The target is diacetyl reductase [(S)-acetoin forming] from Bacilli.

Target sequence: MTSEDDWHNVIETVLAKWNKIDVLVNNAGMTYNKPLESLTLDDYMKIVNINQVSVFLGIKSVAKVMKEQQSGAIINISSIDGLVGGAIGYTDTKFAVRGMTKAAAHELSPYNIRVNSVHPGVINTPMIQQKDVKEAVDEFAKQIPMRRIAEVEEVSNMVCFLASDEASYSTGSEFVIDGGITAI

Starting nanobody, numbered sequentially along the chain: QVQLQESGGGLVQAGGSLRLSCAVSGSTFSILMLGWYRQAPGKQREFVASITSYGRTNYRDSVKGRFTISRDNAKNTVYLQMNSLKPEDTAVYYCNALVLVDAARQEYGSYWGQGTQVTVSS

Predicted complex (target, then binder):
């Protein structure tokens, strides 16, 4: 969500039903498949708004409530392209999310609020099952040290762990779920 | 859209060498993997070599040690150096790109070039 009013309405709805906010997951991302010479300022700013500004607004929207609670967990979904190079717009915004995670963790830790980023690789989704895409993905998977792409549950399990008290000493950190592709 | 254009094919005698090039345009920084495939008349298209954006390479067993895939990010070009060519290597060679199309939906696309003919005479 890229609207402060939409964030306000979501927070009020959650508080009205549950009277607290324990966890925020920021999971937004887009890219354009355009070379630099074709990427307009409007295209670039749309990427920035969706990938970066939305994360900022999410953190800002829950921070007051979580400070009052003296508890909270914020998980920012970045990408392996938040660690290594990719397309302009996508890469730089995913790096910015990683930096924002560290800054938010630094400021919010005194209030017992943890902030971490998750960096997935390629995930097995219904769209990957299409024949032409699946062939290329299967070939890519041979290049992954674990020799396979991730299942959706493997990413969601990490998010659930980071949201839980079992991750109580983890904040400001990057959690890579890529089968080892960026370790090499 | 990602567009791929192969070049460097031709006629060569057995034991010779060719270097294929694939120029990539449209988007080069969202590409996860570039690959070479080939198709001989009457046969299915088969994998030859691949290189990921992270630098890992893979090869079909029959070309290991003879073919080398490489990438020049500054030129947005992938290469296939083919040495010690055999008549069995005769085929149309295609470049392929695996691209992230929509990060939020985890949507990937597979894009192909038009192909370049390689003919190895005995």
């Amino acid at each position: 969500m890229t609207s402060e009013d939409d964030w306000h309405n979501v927070i009020e709805t959650v508080l009205a039903k549950w009277n607290k906010i324990d966890v925020l997951v920021n999971n937004a991302g887009m890219t354009y498949n355009k070379p630099l010479e074709s990427l307009t300022l409007d295209d670039y700013m749309k990427i920035v708004n969706i990938n970066q500004v939305s994360v900022f607004l999410g953190i800002k929207s829950v921070a007051k409530v979580m400070k009052e609670q003296q508890s909270g967990a914020i998980i920012n979904i970045s990408s392996i392209d938040g660690l290594v190079g990719g397309a302009i717009g996508y890469t730089d915004t995913k790096f910015a999310v990683r930096g924002m995670t560290k800054a938010a963790a630094h400021e919010l830790s005194p209030y017992n609020i943890r902030v971490n980023s998750v960096h997935p690789g390629v995930i097995n989704t219904p769209m990957i099952q299409q024949k032409d895409v699946k062939e290329a993905v299967d070939e890519f998977a041979k290049q992954i040290p674990m020799r396979r792409i991730a299942e959706v549950e493997e990413v969601s399990n990490m998010v659930c762990f980071l949201a839980s008290d079992e991750a109580s000493y983890s904040t400001g950190s990057e959690f890579v779920i890529d089968g080892g592709i960026t370790a090499i | 859209q990602v567009q791929l254009q192969e070049s460097g094919g031709g006629l060569v005698q057995a034991g010779g060498s060719l270097r294929l090039s694939c120029a990539v345009s449209g988007s080069t920084f969202s590409i996860l993997m570039l690959g070479w495939y080939r198709q001989a008349p009457g046969k299915q298209r088969e994998f030859v070599a691949s290189i990921t954006s992270y630098g890992r390479t893979n090869y079909r067993d029959s070309v290991k040690g003879r073919f080398t895939i490489s990438r020049d990010n500054a030129k947005n070009t992938v290469y296939l150096q083919m040495n010690s060519l055999k008549p069995e290597d005769t085929a149309v060679y295609y470049c392929n790109a695996l691209v992230l199309v929509d990060a939020a939906r985890q949507e990937y696309g597979s894009y192909w070039g038009q192909g370049t003919q390689v003919t190895v005479s005995s």

Every structure and binding outcome described here was computed rather than measured.

Round 1 combined Q106M and S110K in the binder's CDR3. Q106 had rested against target I123 and T125, its backbone hydrogen-bonded to T125, while S110 lay against target D132. The mutations were predicted to compromise affinity severely. The complex could not be placed reliably, so there were no new contacts to read and no way to apportion blame.

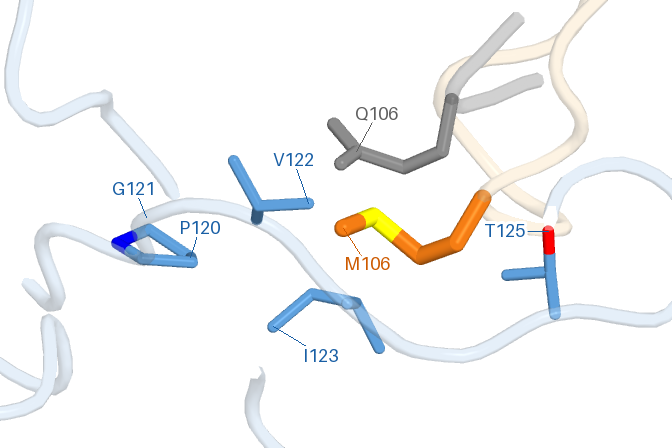
Q106M beside target I123 and T125, with the old side chain gray, the new one orange and target residues blue. Throughout, dashed lines are the polar contacts of just the one model drawn; some don't hold up in repeat predictions, and the text doesn't count them.

Round 2 paired Y108L with S110R, again in CDR3. Y108 had leaned on the target's hydrophobic V122 and I128, and S110 on D132. The model suggested far lower affinity than before and offered no trustworthy pose. Both rounds had put a long, basic side chain at 110, so proximity to an aspartate was apparently no guarantee of benefit, although the accompanying edits could have been responsible.

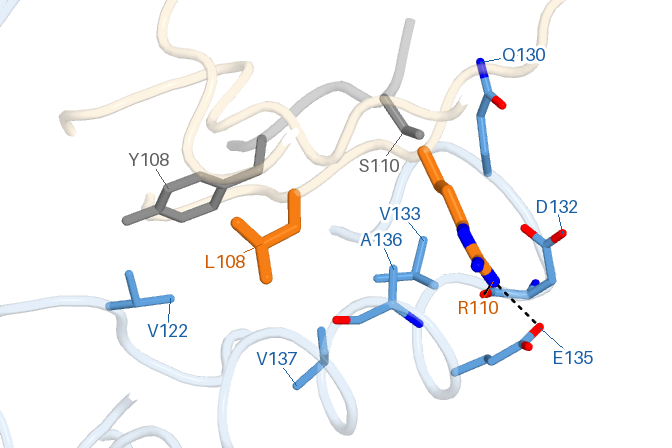
Y108L and S110R near target V122, D132 and V133.

Round 3 tried S50Q in CDR2, where the serine hydrogen-bonded to target Q143. The edit disfavored predicted binding, and the pose was again uncertain. Glutamine can also hydrogen-bond, so its extra length may have been the difficulty.

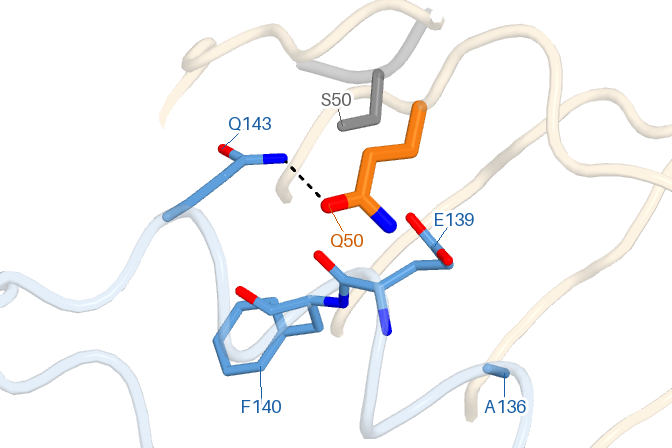
S50Q with target E139, F140 and Q143.

Round 4 made R56Q in CDR2. The arginine had lain along target Q143 and I184 and hydrogen-bonded to the Q143 backbone. With this edit, the target was expected to find the binder an essentially unchanged partner. Glutamine kept those neighbors but bonded to the backbone of target I181 instead, suggesting that the positive charge was dispensable. The starting design remained the running best.

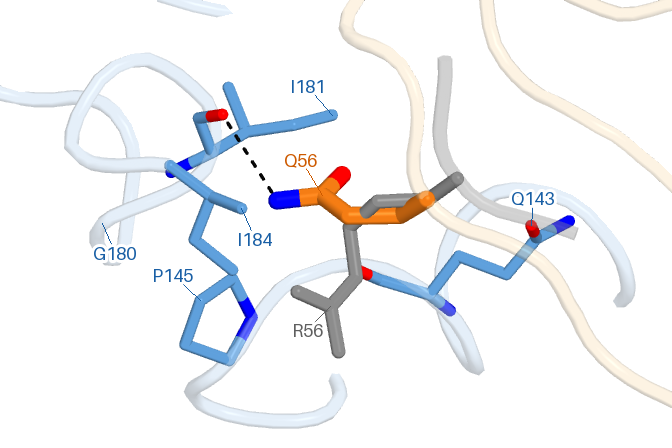
R56Q among target Q143, I181 and I184.

Round 5 brought together Y54L in CDR2 and A104Y in CDR3. Y54 had nestled among target I80, V84, F140 and I181, and A104 had touched target G29. The pair seemed to leave predicted affinity intact and was not kept. L54 retained only I181, while Y104 reached target N27 and made a backbone hydrogen bond with G29. Either both edits were tolerated or one offset the other.

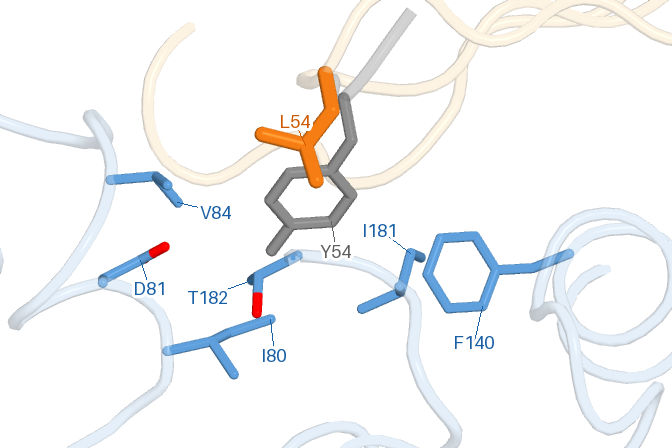
Y54L with target I80, V84, F140 and I181.

Round 6 shortened a CDR1 side chain with L32A, where leucine had contacted target F140. The computed binding call was a loss. Alanine still reached F140, but binder Y54 lost touch with that ring and binder N58 lost its hydrogen bond to target E139. Leucine probably helped seat the neighboring CDR2.

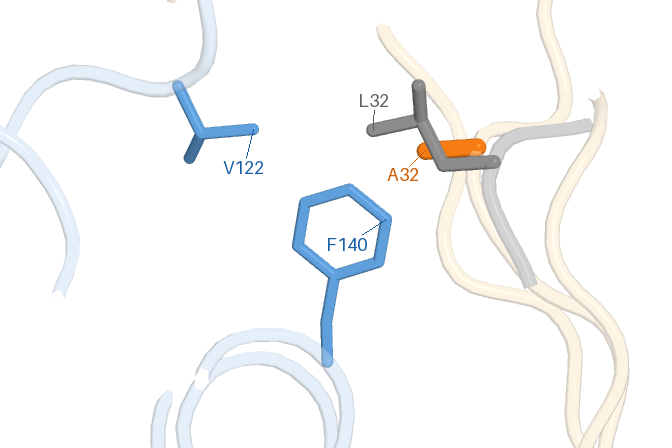
L32A beside target V122 and F140.

Round 7 combined F29S in CDR1 with V101E in CDR3. F29 had covered target G86 and A87, with a backbone hydrogen bond to A87, whereas V101 only grazed target T31 and N33. The mutations spared predicted affinity and were not adopted. S29 still touched A87 and E101 remained peripheral. A few contacts disappeared elsewhere too, so the contacts did not readily explain the tolerance.

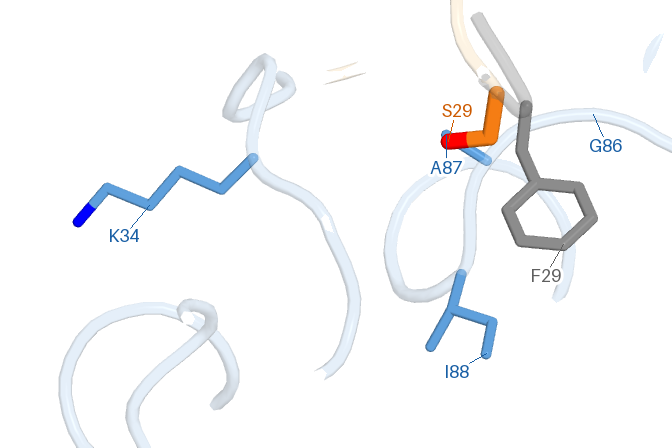
F29S near target G86 and A87.

Round 8 enlarged two CDR1 residues through F29W and L32Y, which had contacted target G86 and A87, and target F140, respectively. The model put affinity lower than before. W29 hydrogen-bonded to the backbone of target Y32, and the binder's new tyrosine bonded to target D81 while touching V122 and F140. However, binder R56 and N58 lost their hydrogen bonds to target Q143 and E139, so the added bulk may have shifted CDR2.

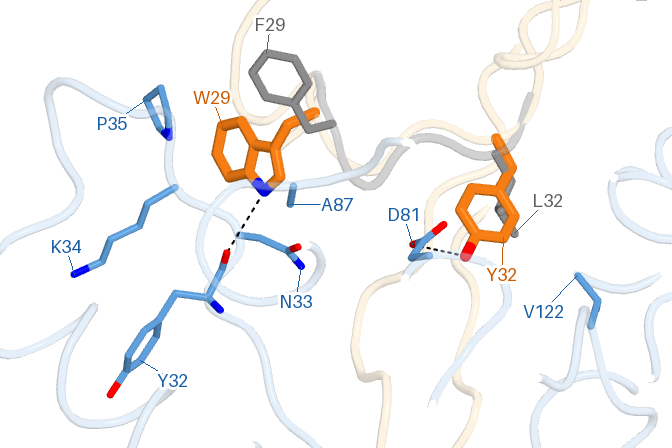
F29W and L32Y with target Y32, N33, D81, A87 and V122.

Round 9 joined S30L in CDR1 to T57S in CDR2. S30 had hydrogen-bonded to target N33, and T57 had only brushed target Q143. Together they favored predicted binding, and this design became the running best. L30 settled against target T31 and Y90, while S57 stayed marginal. Binder F29 gained a backbone hydrogen bond with target N33, and binder Y54 bonded to target D81. Better hydrophobic packing by leucine was a plausible cause, though neither edit was tested alone.

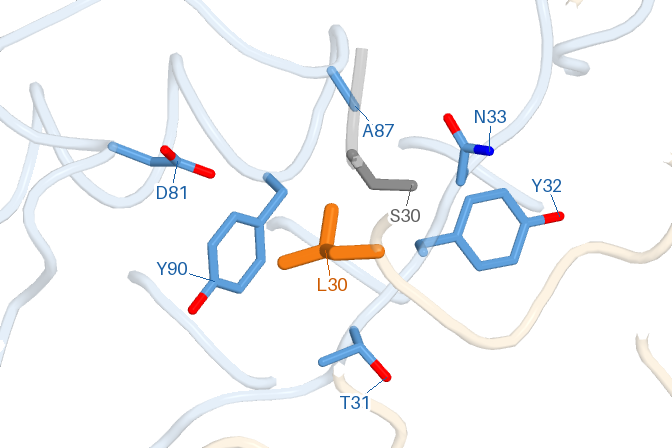
S30L among target T31, N33 and Y90.

Round 10 added N58Y in CDR2 and A104N in CDR3 to that design. N58 had hydrogen-bonded to target E139, and A104 had sat at the fringe of target N27 and G29. The target was expected to find this a much looser partner. Y58 lay against target K142 and Q143 without the E139 bond, while N104 bonded to the G29 backbone. The bonds newly gained by binder F29 and Y54 also vanished. Since position 104 had accepted tyrosine earlier, I suspected N58Y more.

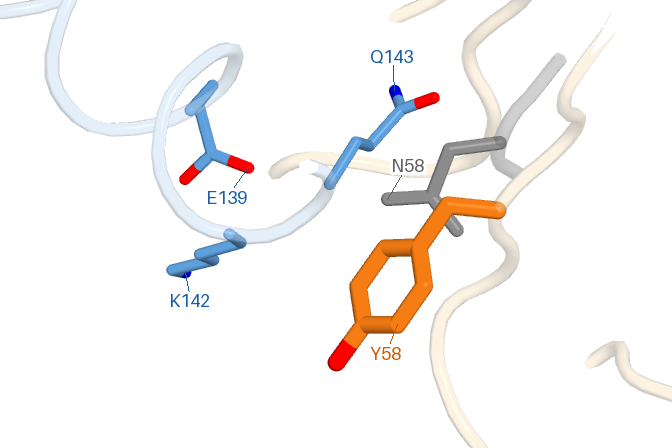
N58Y with target E139, K142 and Q143.

Round 11 tested L30G and L32I in CDR1. L30 had contacted target T31 and Y90, while L32 now only skimmed target V122 and F140. The pair seemed to diminish predicted affinity. Isoleucine met F140, but glycine scarcely reached target N33, and binder F29 lost its backbone bond there despite gaining other neighbors. Removing the leucine at 30 may have loosened the loop, though L32I could also have contributed.

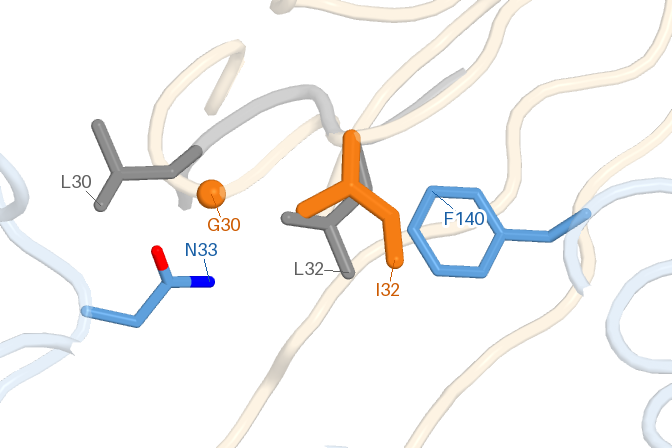
L30G and L32I near target N33 and F140, with the old binder laid onto the new pose.

Round 12 made V101L in CDR3, where the valine's backbone hydrogen-bonded to target T31. The computed call was a gain, and the edit joined the running best. Leucine kept the same bond, binder S50 picked up one to target E139, and binder I31 lost contact with target N33. With no new side-chain contact at 101, the reason remained unclear.

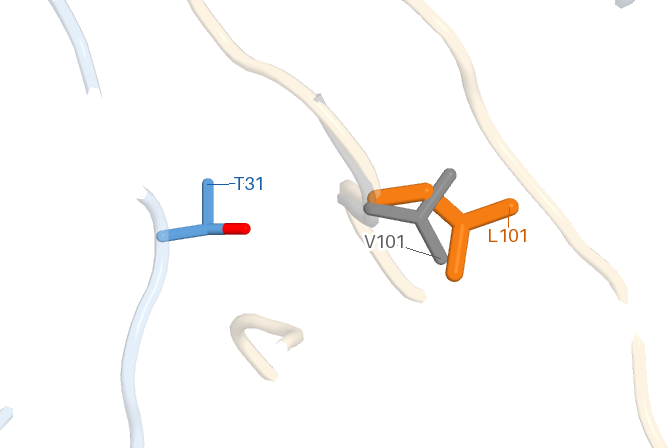
V101L beside target T31.

Round 13 removed a hydroxyl from CDR3 with Y108F. In the running best, the tyrosine touched target V122 and I128 and hydrogen-bonded to the I123 backbone. The mutation was predicted to compromise affinity. Phenylalanine preserved the hydrophobic contacts but lost the bond, and binder Q106 bonded to I123 instead. The hydroxyl therefore appeared useful, although its bond was not present in every model containing Y108.

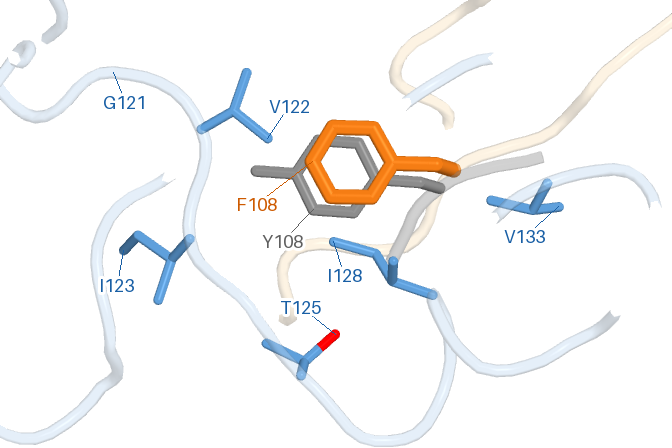
Y108F with target V122, I123 and I128.

Round 14 tried L98V in CDR3, where leucine spanned A136, V137 and F140 on a target helix. The model suggested much lower affinity than before. Valine reached only A136, and binder M33 and Y54 lost their contacts with target A136 and F140, respectively. The shorter, beta-branched side chain probably underfilled a hydrophobic cluster on which its neighbors depended.

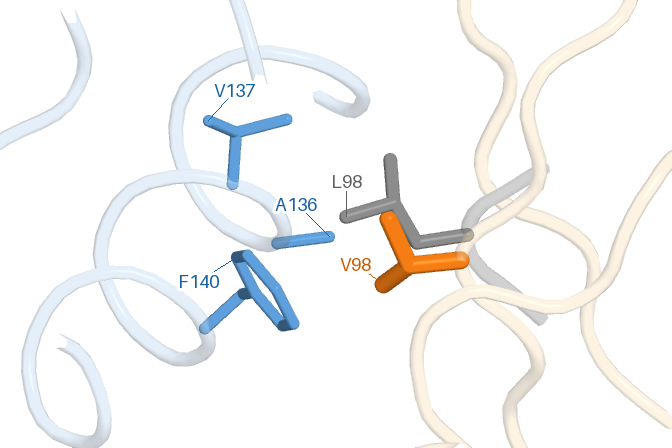
L98V against target A136, V137 and F140.

Round 15 combined S53R in CDR2 with L100P in CDR3. S53 had no consistent target contact, and L100 rested against target T31. The edits favored predicted binding and were both carried into the running best. R53 formed a salt bridge with target D81 and a hydrogen bond to the G85 backbone, while the backbone of P100 bonded to target N33. CDR1 rearranged, with binder T28 and F29 gaining bonds to N33 as S27 let go. Arginine's reach and charge offered an attractive explanation, but proline may also have helped by stiffening CDR3.

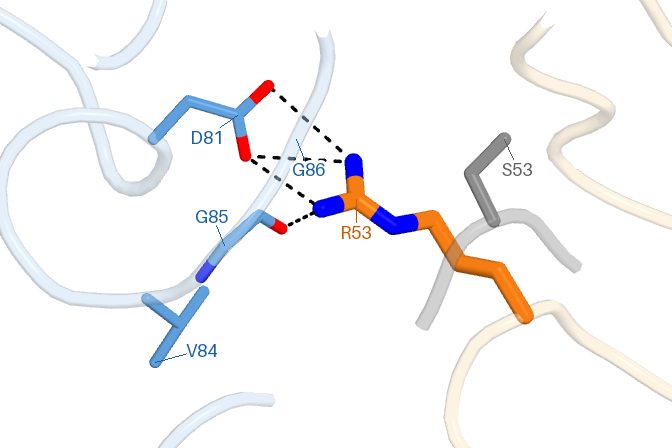
S53R with target D81, V84 and G85.

Round 16 introduced two acids, N58D in CDR2 and Y108E in CDR3. N58 had hydrogen-bonded to target E139 and touched Q143, and Y108 had contacted target V122 and I128. The target was expected to find the result a far looser partner. D58 placed a negative charge close to E139, and E108 kept only V122. Charge repulsion and a carboxylate on a hydrophobic surface were both likely penalties.

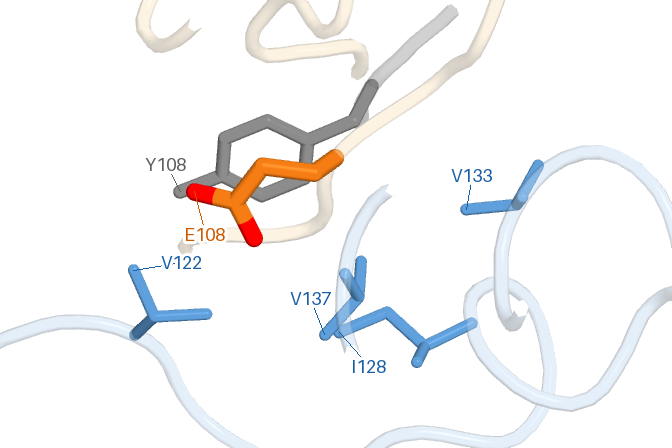
Y108E among target V122, I128, V133 and V137.

Round 17 paired L32F in CDR1 with Y108M in CDR3. L32 had touched target F140, and Y108 target V122 and I128. The pair seemed to diminish predicted affinity sharply. F32 reached V122 as well as F140, but M108 held only I128, and binder S50 and S57 lost their hydrogen bonds to target Q143. Hydrophobicity alone was apparently insufficient, though the two edits could not be separated.

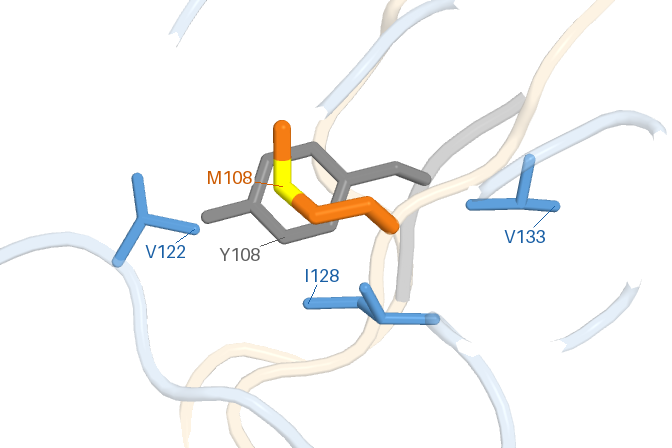
Y108M with target V122, I128 and V133.

Round 18 combined L98V with Q106N in CDR3. L98 had contacted target A136, V137 and F140, while Q106 lay along target V122, I123 and T125 and bonded to the backbones of G121 and I123. The computed call was a large loss. V98 again reached only A136, and N106 gave up G121 and V122 while gaining a bond to T125. L98V had been so costly alone that little could be inferred about Q106N.

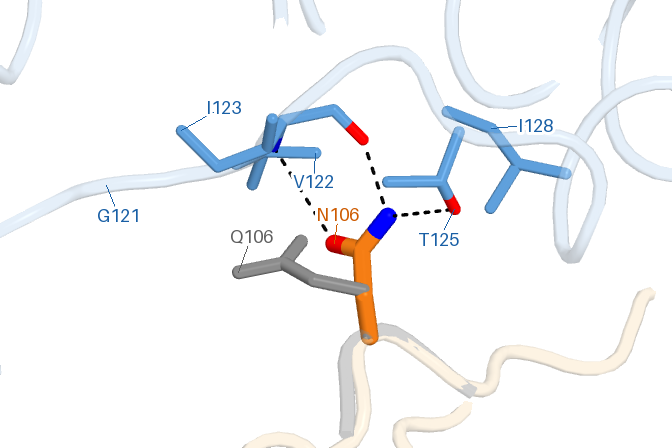
Q106N beside target G121, V122, I123 and T125.

The best design overall was the one from round 15, carrying S30L, S53R, T57S, L100P and V101L. Its interface was modelled with confidence, and it was predicted to bind far better than the start.

Final sequence: QVQLQESGGGLVQAGGSLRLSCAVSGSTFLILMLGWYRQAPGKQREFVASITRYGRSNYRDSVKGRFTISRDNAKNTVYLQMNSLKPEDTAVYYCNALVPLDAARQEYGSYWGQGTQVTVSS

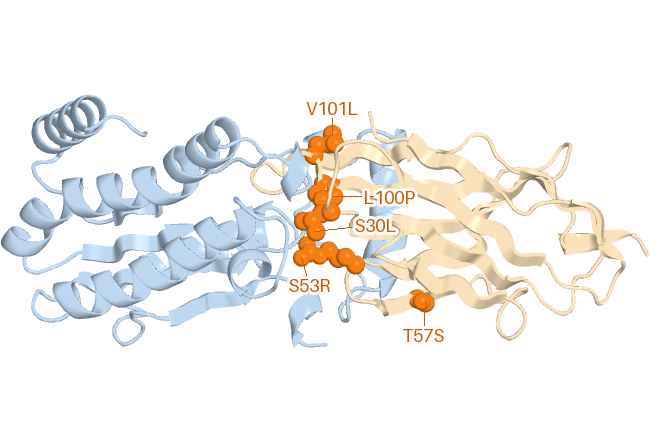
The whole final complex, with the target pale blue, the binder pale orange and the side chains that differ from the start as orange spheres.

For this target, the predictions favor well-fitted hydrophobic cover of A136, V137 and F140. Leucine at binder position 98 is the clearest requirement, supported by L32 and M33. Binder position 108 is best left as tyrosine against target V122 and I128, since even phenylalanine fell short. Beside it, Q106 supplies hydrogen bonds to the target backbone, though its importance was never isolated.

Along target E139 and Q143, the predictions favor compact, neutral hydrogen-bonding side chains, namely serine at binder position 50 and asparagine at 58. They also favor arginine at 53 facing target D81, and leucines at 30 and 101 with proline at 100 around the target's T31 to N33 loop. Of these additions, only L101 was tested alone. Binder positions 29, 54, 56 and 104 appear more forgiving.

The changes to avoid are shortening binder L98 or L32, lengthening S50, replacing Y108 and placing an acid beside target E139. Aromatics at binder positions 32 and 58 and long basic residues at 110 also warrant caution, although the predictions against them came only from paired edits.